Designing a nanobody against an Actinomycetes DUF559 domain-containing protein

How does a small binder cover a surface that mixes oily side chains with polar ones? That is the problem posed by this site on a DUF559 domain-containing protein from Actinomycetes. Its helices and strands present tryptophan, phenylalanine, leucine and isoleucine, with histidine and arginine nearby. Burying nonpolar groups is generally favorable, but the shapes have to match, and any polar group cut off from water needs a new partner.

The target sequence, which may be one domain of the protein, is: MHVQARVVDERGVVLARVDFLFDQGVIGEFDGRVKYSSHLRPGETSADVVFREKLREDALREAGWIVIRWTWAVLAHPDRLIQRIRRALDEAHRQQRPSRLWVPAA

The starting nanobody (VHH) is: QVQLQESGGGLVQAGDSLRLSCTTSGSTSGIIGIGWFRQAPGEEREFGASILSDGSTEYADSVKGRFTISRDNAKNTVYLQMNSLKAEDTAVYYCAAYVYDRGSPTGFTVYWGQGTQVTVSS

Predicted complex (target, then binder):
Amino acid sequence: MHVQARVVDERGVVLARVDFLFDQGVIGEFDGRVKYSSHLRPGETSADVVFREKLREDALREAGWIVIRWTWAVLAHPDRLIQRIRRALDEAHRQQRPSRLWVPAA
Amino acid sequence: QVQLQESGGGLVQAGDSLRLSCTTSGSTSGIIGIGWFRQAPGEEREFGASILSDGSTEYADSVKGRFTISRDNAKNTVYLQMNSLKAEDTAVYYCAAYVYDRGSPTGFTVYWGQGTQVTVSS
């Protein structure tokens, strides 16, 4: 498992920096209001941020990654999150995809 | 290891205000955020409010507009200002540190304080 890894495409172009990267094709994202606030660009609305985050997630899935997201609420129930991660890893293994590309945090 | 110490709990009347403190110590360099949770008797522990390392905050719907979370980095302390308290706010209040942990299967560990009792009488 890696924190703040950069997911890349076949050309080495960074698609996204992700919160958690689990080996064998799973990305974990902590989905809090902080991310929307910290990603708000000049002139951008909350709806613009939601759309941009959807496009980012779609790009990660098109690159072969399974994306799971969690909030503060689940942190009181870590066993539920561990089970979600295990199921995602099993699904990634069943897909038998070639290596999904990533590099460590800069 | 992160250690958390809550303080400021007590018995108050409905409509009163109370300020809780959460002081952190130990290995604090991996902290993503500090959150306040609460647990009423017979209930599951529920999220109340949080502040992340970048200063961003989040509140549960049940406390929005009444509770304010803030941080004093010089004192390693996070505060929860609770205004317009109601009987249903009666609970043990816990602070929690959400911390990166490469050794954990989730990539993080949550450290909990011992809790401080808040009792709101009508």

All structures and all gains or losses in binding described here are computed, and none has been checked by experiment. Residues are numbered sequentially along each chain, without an antibody numbering scheme. CDR1, CDR2 and CDR3 are the binder's variable loops, supported by its framework. Each variant is made from the running best, initially the starting design, and compared with it.

1. What happens with leucine in place of Tyr98, asparagine in place of Tyr100 and methionine in place of Pro105, all in CDR3? Predicted binding is weaker. Leu98 still meets the target's Phe30 and Leu75 but gives up the contact with Trp72 and the hydrogen bond to Trp70. Asn100 loses the tyrosine's hold on target Val3, Gln4 and Phe20, and Met105 leaves target Ile82. Any of these losses could contribute, and the starting design stays.

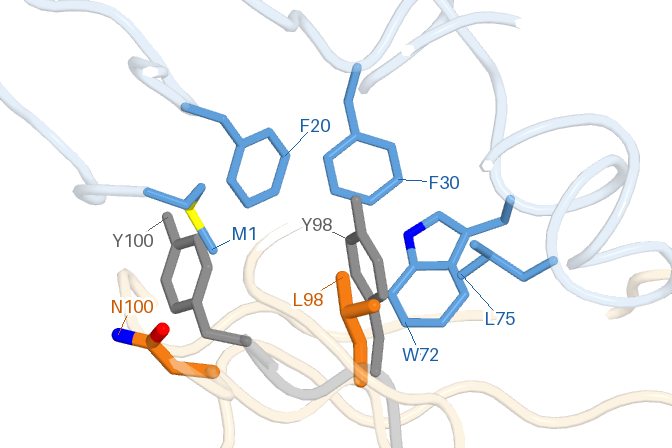
Leucine in place of Tyr98 and asparagine in place of Tyr100 near target Met1, Phe30, Trp72 and Leu75, with the old binder laid onto the new pose (old side chains gray, new orange, target blue). In every panel, a dashed line is a polar contact in that particular model; a bond that most other predictions lack is treated as absent in the text.

2. How does the binder fare with aspartate in place of Leu52 in CDR2 and methionine in place of Thr106 in CDR3? It ranks higher and becomes the running best. Leu52 lies against target Phe30, Val34 and Trp72, whereas Asp52 forms a hydrogen bond to Trp72, whose ring NH is a natural partner for a carboxylate. Met106 keeps target Ile82 and Ile85 but releases Leu81. Its flexible, nonpolar chain plausibly suits that helix, though the two edits cannot be credited separately.

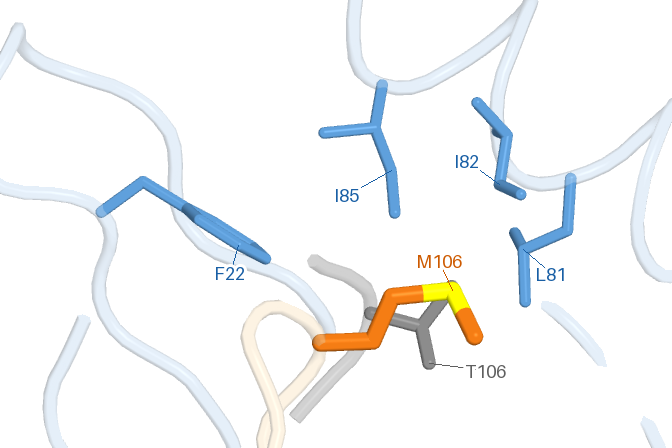
Methionine in place of Thr106, beside target Phe22, Leu81, Ile82 and Ile85.

3. What follows from tyrosine in place of Ala96 and asparagine in place of Arg102, both in CDR3? This variant scores far below the running best. Tyr96 presses on target Trp72, which alanine only grazes, while Asn102 largely loses the arginine's contact with target Val3. Trp72 also loses its contact with binder Phe37 and its hydrogen bond to binder Asp52, so the added ring may disturb an existing fit.

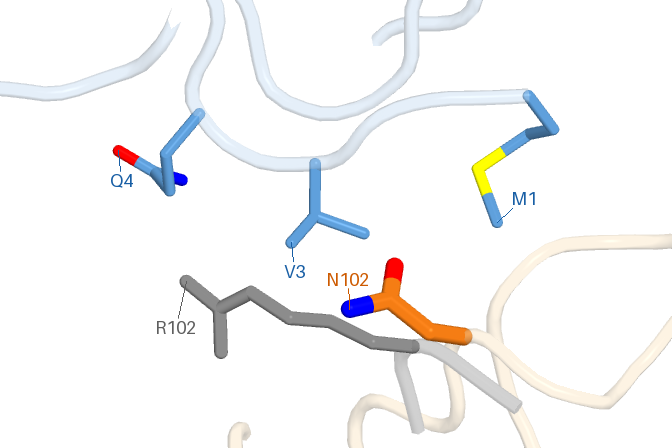
Asparagine in place of Arg102, near target Met1, Val3 and Gln4.

4. Does glycine in place of Pro105 in CDR3 make a difference? The edit is predicted to be tolerated, with no real gain, and is not carried forward. Either residue only brushes target Met1 and Phe22, which suggests that the rigid proline ring contributes little here.

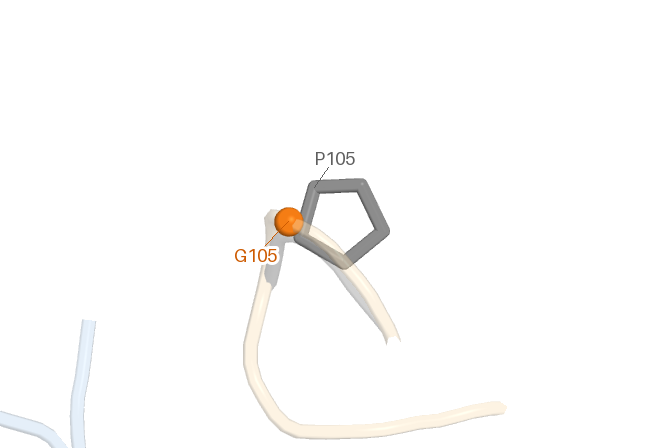
Glycine in place of Pro105, with no target residue close enough to be drawn.

5. What about serine in place of Ile34 in CDR1, alanine in place of Ser56 in CDR2 and asparagine in place of Tyr100 in CDR3? Predicted affinity is much lower. Binder position 34 stays at the fringe of target Trp72, and Ala56 lacks the hydroxyl to keep serine's hydrogen bond with target Ser38. Asn100 retains target Val3 but loses Gln4 and Phe20. The bond from binder Asp52 to Trp72 also disappears, so the cost may be spread over several places.

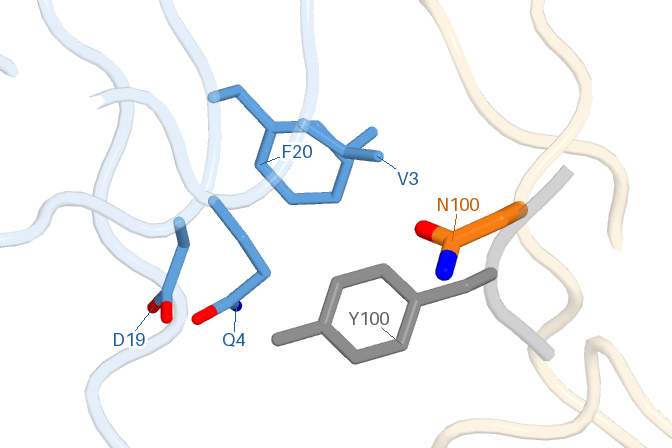
Asparagine in place of Tyr100, with target Val3, Gln4, Asp19 and Phe20.

6. What does alanine in place of Thr57 in CDR2 do? The variant ranks about level with the running best, which stays. Both side chains make only glancing contact with target Val34, so there seems little to lose by trimming this one.

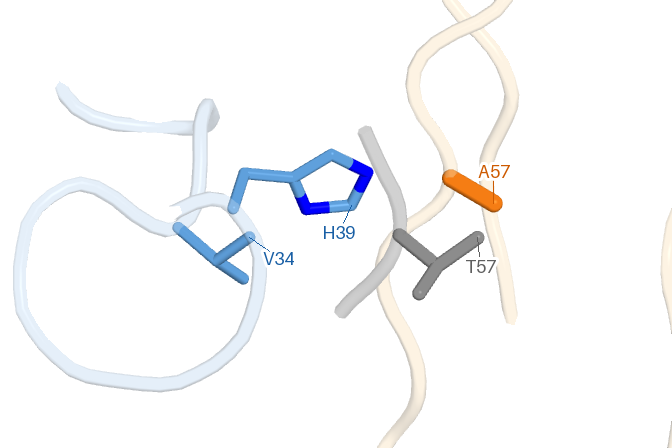
Alanine in place of Thr57, near target Val34 and His39.

7. How do threonine in place of Asp52 and asparagine in place of Asp54 in CDR2 combine with histidine in place of Tyr100 in CDR3? Together they are predicted to be very damaging. The aspartates form hydrogen bonds to target Trp72 and His39 respectively, and their neutral replacements find no lasting partner. His100 only skims target Val3 and Phe20, where tyrosine rests firmly. Two loops loosen at once, and their shares of the cost are unknown.

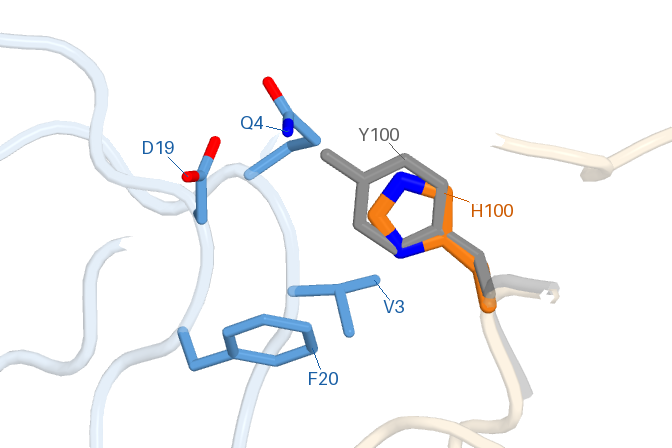
Histidine in place of Tyr100, with target Val3, Gln4, Asp19 and Phe20.

8. What comes of tyrosine in place of Ile34 and phenylalanine in place of Gly35 in CDR1, plus alanine in place of Thr57 in CDR2? The variant ranks far lower. It cannot be placed reliably on the target, so its contacts are unknown. In the running best, Ile34 and Gly35 sit just within reach of target Trp72. Since Ala57 alone is tolerated, the likelier cause is a lack of room for one or both new rings.

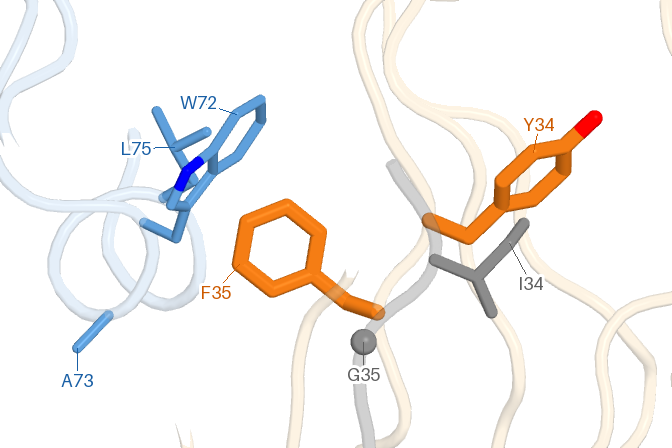
Phenylalanine in place of Gly35 and tyrosine in place of Ile34, with target Trp72, Ala73 and Leu75.

9. What is the effect of arginine in place of Tyr98 in CDR3? Predicted affinity is lower. Arginine's long chain still lies along target Phe30, Trp72 and Leu75, but the hydrogen bond to Trp70 is gone, as is the salt bridge from binder Glu44 to target Arg80. The missing bonds may explain the drop, and a positive charge is probably a poor match for these nonpolar neighbors.

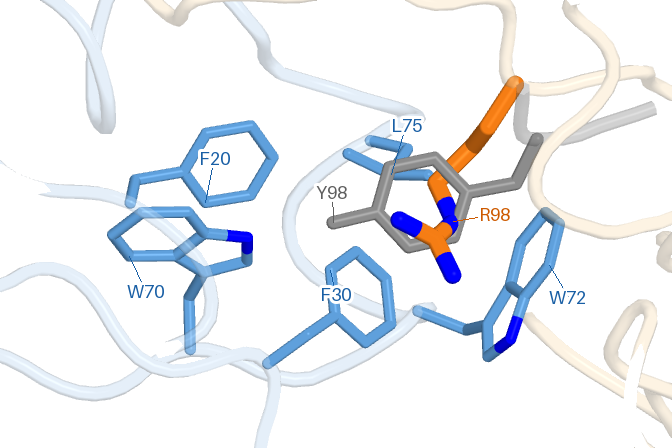
Arginine in place of Tyr98, among target Phe30, Trp70, Trp72 and Leu75.

10. How does tryptophan in place of Phe108 in CDR3 compare? Predicted binding is stronger, and this variant becomes the running best. Phenylalanine contacts target Phe20, Trp70, Leu75 and Leu81. Tryptophan keeps Phe20 and Leu81 and trades the others for Pro78, Ile82 and Ile85. Meanwhile binder Phe37 picks up Leu75, and binder Tyr100 reaches target Asp19. The gain belongs to this single edit, probably because the larger ring covers more of the helix's nonpolar face.

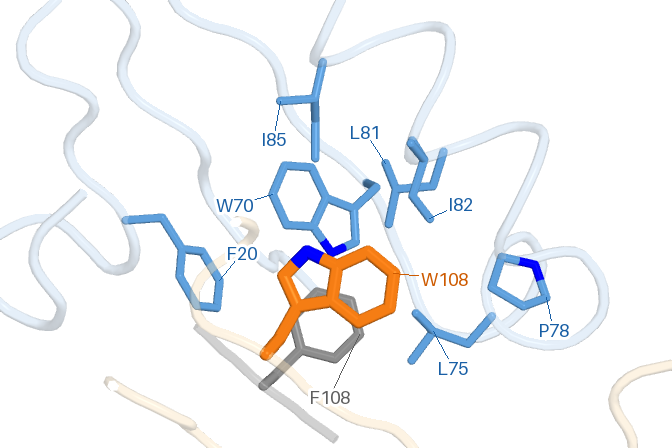
Tryptophan in place of Phe108, among target Phe20, Pro78, Leu81, Ile82 and Ile85.

11. What happens with glutamine in place of Thr57 in CDR2 and glycine in place of Pro105 in CDR3? Predicted affinity is essentially unchanged, and neither edit is kept. Position 57 remains marginal to target Val34, as does position 105 to target Met1 and Phe22. Binder Tyr100 slips off target Asp19 at no evident cost.

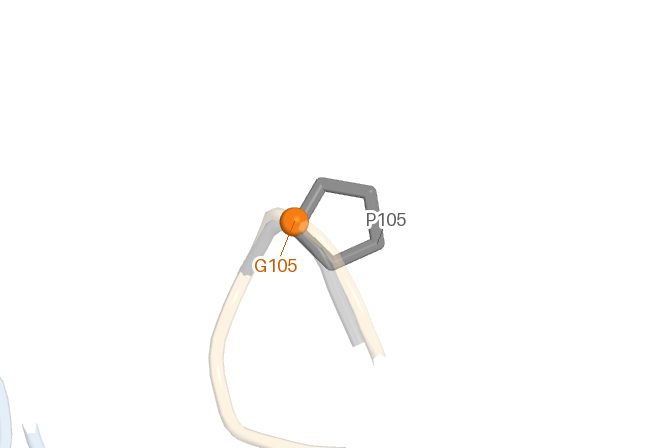
Glycine in place of Pro105, with no target residue near enough to appear.

12. Where does valine in place of Tyr98 in CDR3 leave the design? It scores below the running best. Valine preserves contact with target Phe30, Trp72 and Leu75, but its side chain cannot form a hydrogen bond to Trp70. Binder Glu44 also loses its salt bridge with target Arg80. Nonpolar contact alone seems insufficient here, which points to a role for tyrosine's reach and hydroxyl.

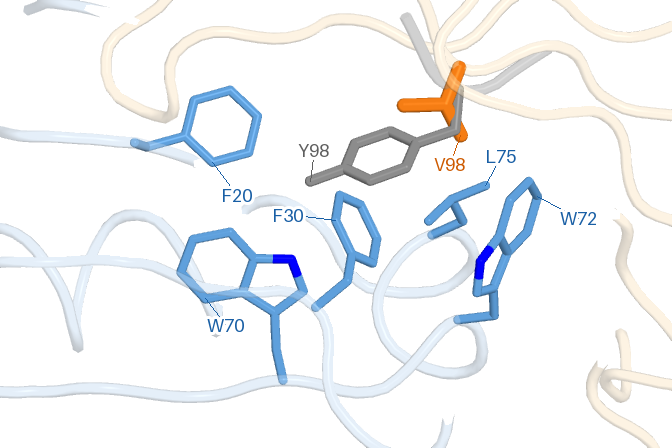
Valine in place of Tyr98, among target Phe30, Trp70, Trp72 and Leu75.

13. What results from lysine in place of Gly35 in CDR1, with histidine in place of Arg102 and aspartate in place of Ser104 in CDR3? Predicted binding is far weaker. No dependable model of the complex emerges, so new contacts cannot explain the result. Beforehand, Arg102 rests on target Val3, while Gly35 and Ser104 lightly touch target Trp72 and Met1 respectively. Crowding at position 35 would fit variant 8 too, but neither variant isolates it.

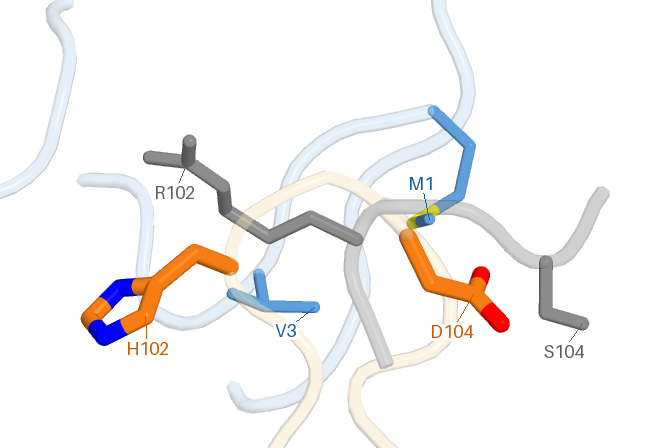
Histidine in place of Arg102 and aspartate in place of Ser104 near target Met1 and Val3, with the variant laid onto the earlier design's pose.

14. Does valine in place of Ile34 in CDR1 change the ranking? The two designs score about the same, so isoleucine stays. Both branched, nonpolar residues hardly reach target Trp72, and removing one carbon leaves the interface much as it is.

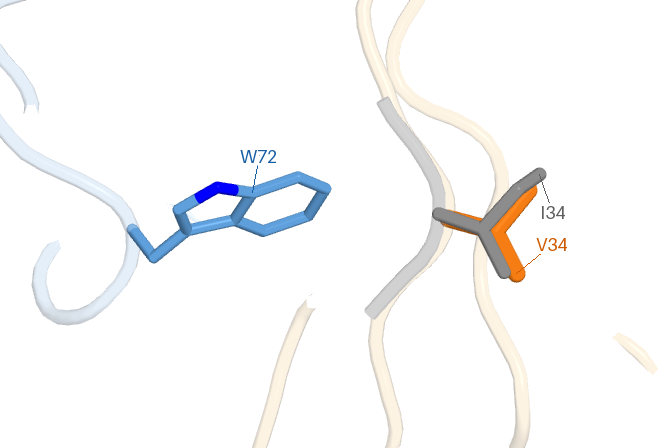
Valine in place of Ile34, near target Trp72.

15. How does CDR2 respond to tryptophan in place of Ser50 and tyrosine in place of Asp54? The pair is predicted to be damaging. Trp50 keeps contact with target Trp72 and adds Phe30, but forfeits serine's hydrogen bond to Trp72, and binder Asp52 loses its own bond there. Tyr54 gives up the bond to target His39 and settles on nothing else. Extra aromatic surface apparently fails to repay these polar losses.

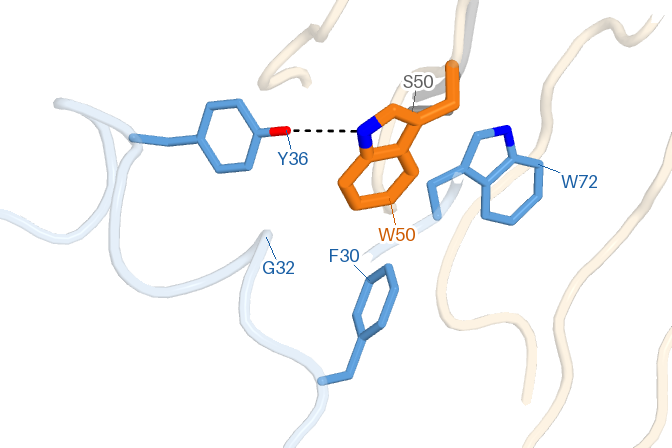
Tryptophan in place of Ser50, with target Phe30, Gly32, Tyr36 and Trp72.

16. What about aspartate in place of Glu58 in CDR2? Predicted binding holds steady, and the edit is not adopted. Glutamate skirts target Gly32, Thr71 and Trp72, while the shorter acid leans on target Arg33. A new contact, even with an oppositely charged residue, need not raise a design's rank.

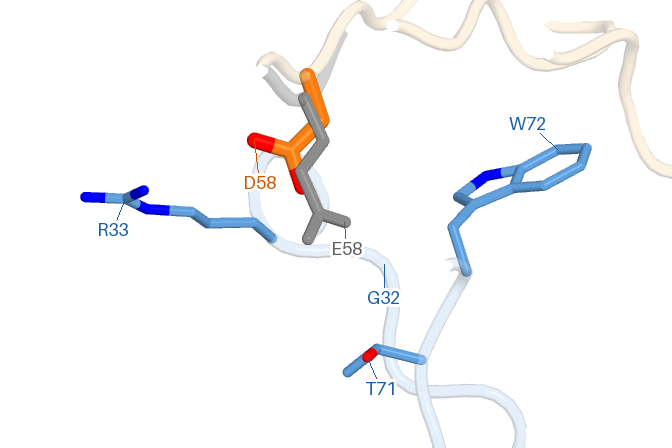
Aspartate in place of Glu58, near target Gly32, Arg33, Thr71 and Trp72.

17. What do valine in place of Tyr98 and proline in place of Tyr100 do together in CDR3? The variant ranks lower. Val98 again keeps its nonpolar neighbors without bonding to target Trp70. Pro100 holds only target Val3, losing Gln4, Phe20 and a hydrogen bond to Asp19. Because Val98 ranks lower on its own, the proline's contribution is unclear.

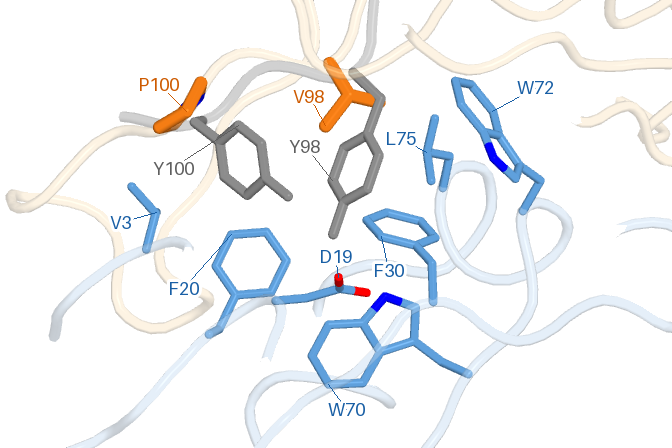
Valine in place of Tyr98 and proline in place of Tyr100, with target Val3, Asp19, Phe20, Phe30 and Trp70.

18. What follows from valine in place of Ile34 in CDR1, with threonine in place of Tyr100 and alanine in place of Thr109 in CDR3? Predicted affinity is higher, and all three edits enter the running best. The local contacts do not explain this: binder Val34 still only grazes target Trp72, Thr100 keeps just target Val3, and position 109 has no stable contact before or after. Elsewhere, framework Arg45 gains a hydrogen bond to the backbone of target Ala76, binder Trp108 reaches target Trp70, and binder Val110 shifts from target Leu75 to Pro78. The binder may settle into a better fit, though no single edit can be credited.

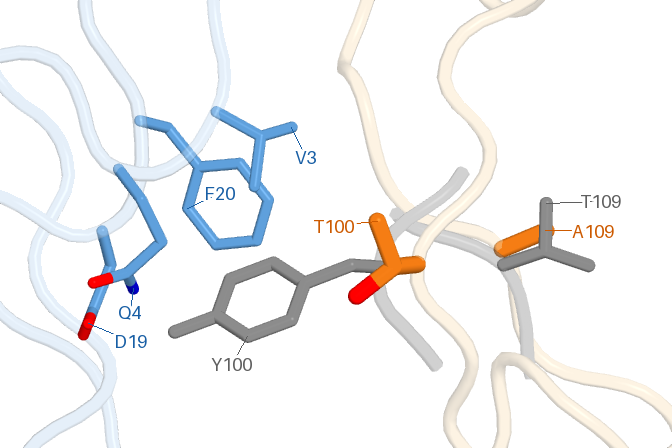
Threonine in place of Tyr100 and alanine in place of Thr109, with target Val3, Gln4, Asp19 and Phe20.

19. How does tyrosine in place of Trp108 in CDR3 fare? It scores far below the running best. Tyrosine contacts target Phe20, Leu75 and Leu81 but misses Trp70, Pro78, Ile82 and Ile85. Hydrogen bonds from binder Glu44 to target His77 and from binder Arg45 to target Ala76 also vanish. Like phenylalanine, tyrosine seems too small to span this patch, and its hydroxyl may be unwelcome there.

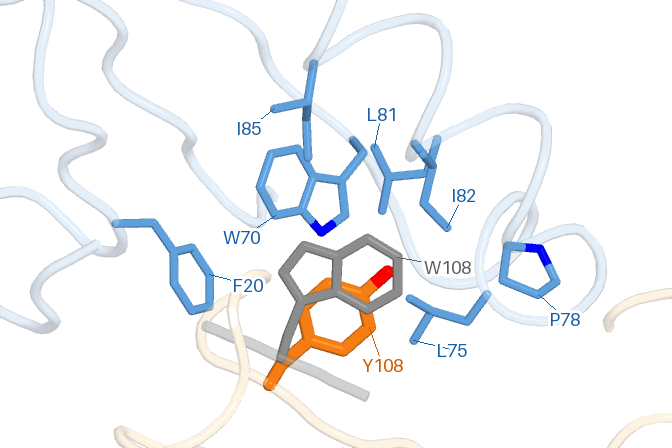
Tyrosine in place of Trp108, among target Phe20, Trp70, Leu75, Leu81 and Ile85.

The overall best is variant 18, which ranks far above the starting design and has a confidently predicted interface. It carries Asp52 and Met106 from variant 2, Trp108 from variant 10, and its own Val34, Thr100 and Ala109.

Its sequence is: QVQLQESGGGLVQAGDSLRLSCTTSGSTSGIIGVGWFRQAPGEEREFGASIDSDGSTEYADSVKGRFTISRDNAKNTVYLQMNSLKAEDTAVYYCAAYVTDRGSPMGWAVYWGQGTQVTVSS

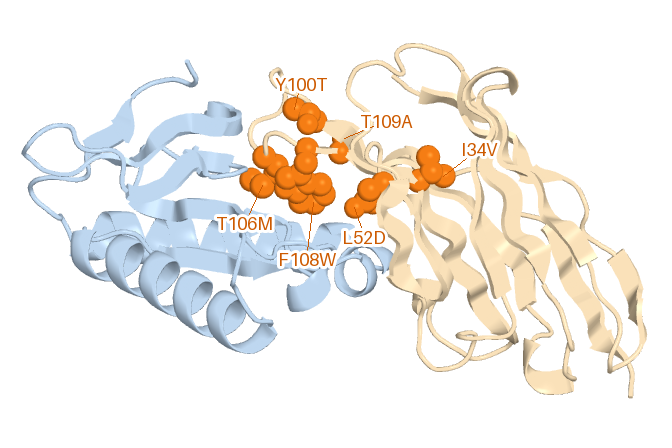
The whole final complex, with the target pale blue, the binder pale orange and the side chains that differ from the start as orange spheres.

What, then, does this target want from a binder? The predictions favor two aromatic anchors in CDR3. Tryptophan at 108 spans the nonpolar patch from target Phe20 and Trp70 to the helix bearing Leu81, Ile82 and Ile85, with binder Met106 alongside. Tyrosine at 98 combines contact with target Phe30, Trp72 and Leu75 with a hydrogen bond to Trp70.

Around target Trp72, the predictions favor small polar partners, Ser50 and Asp52, together with the framework rings Phe37 and Phe47. Framework Glu44 and Arg45 add polar links to target Ala76, His77 and Arg80, although no framework position is tested directly. Binder positions 57, 58 and 105 tolerate the replacements tried in isolation, and position 100 need not be aromatic, at least with threonine accompanied by Val34 and Ala109.

The predictions argue against a smaller ring at 108, against replacing Tyr98 and against edits that break the hydrogen bonds to target Trp72. More tentatively, since the evidence comes from combined edits, they also disfavor bulky side chains at binder positions 34, 35, 50 and 96, all close to that same tryptophan.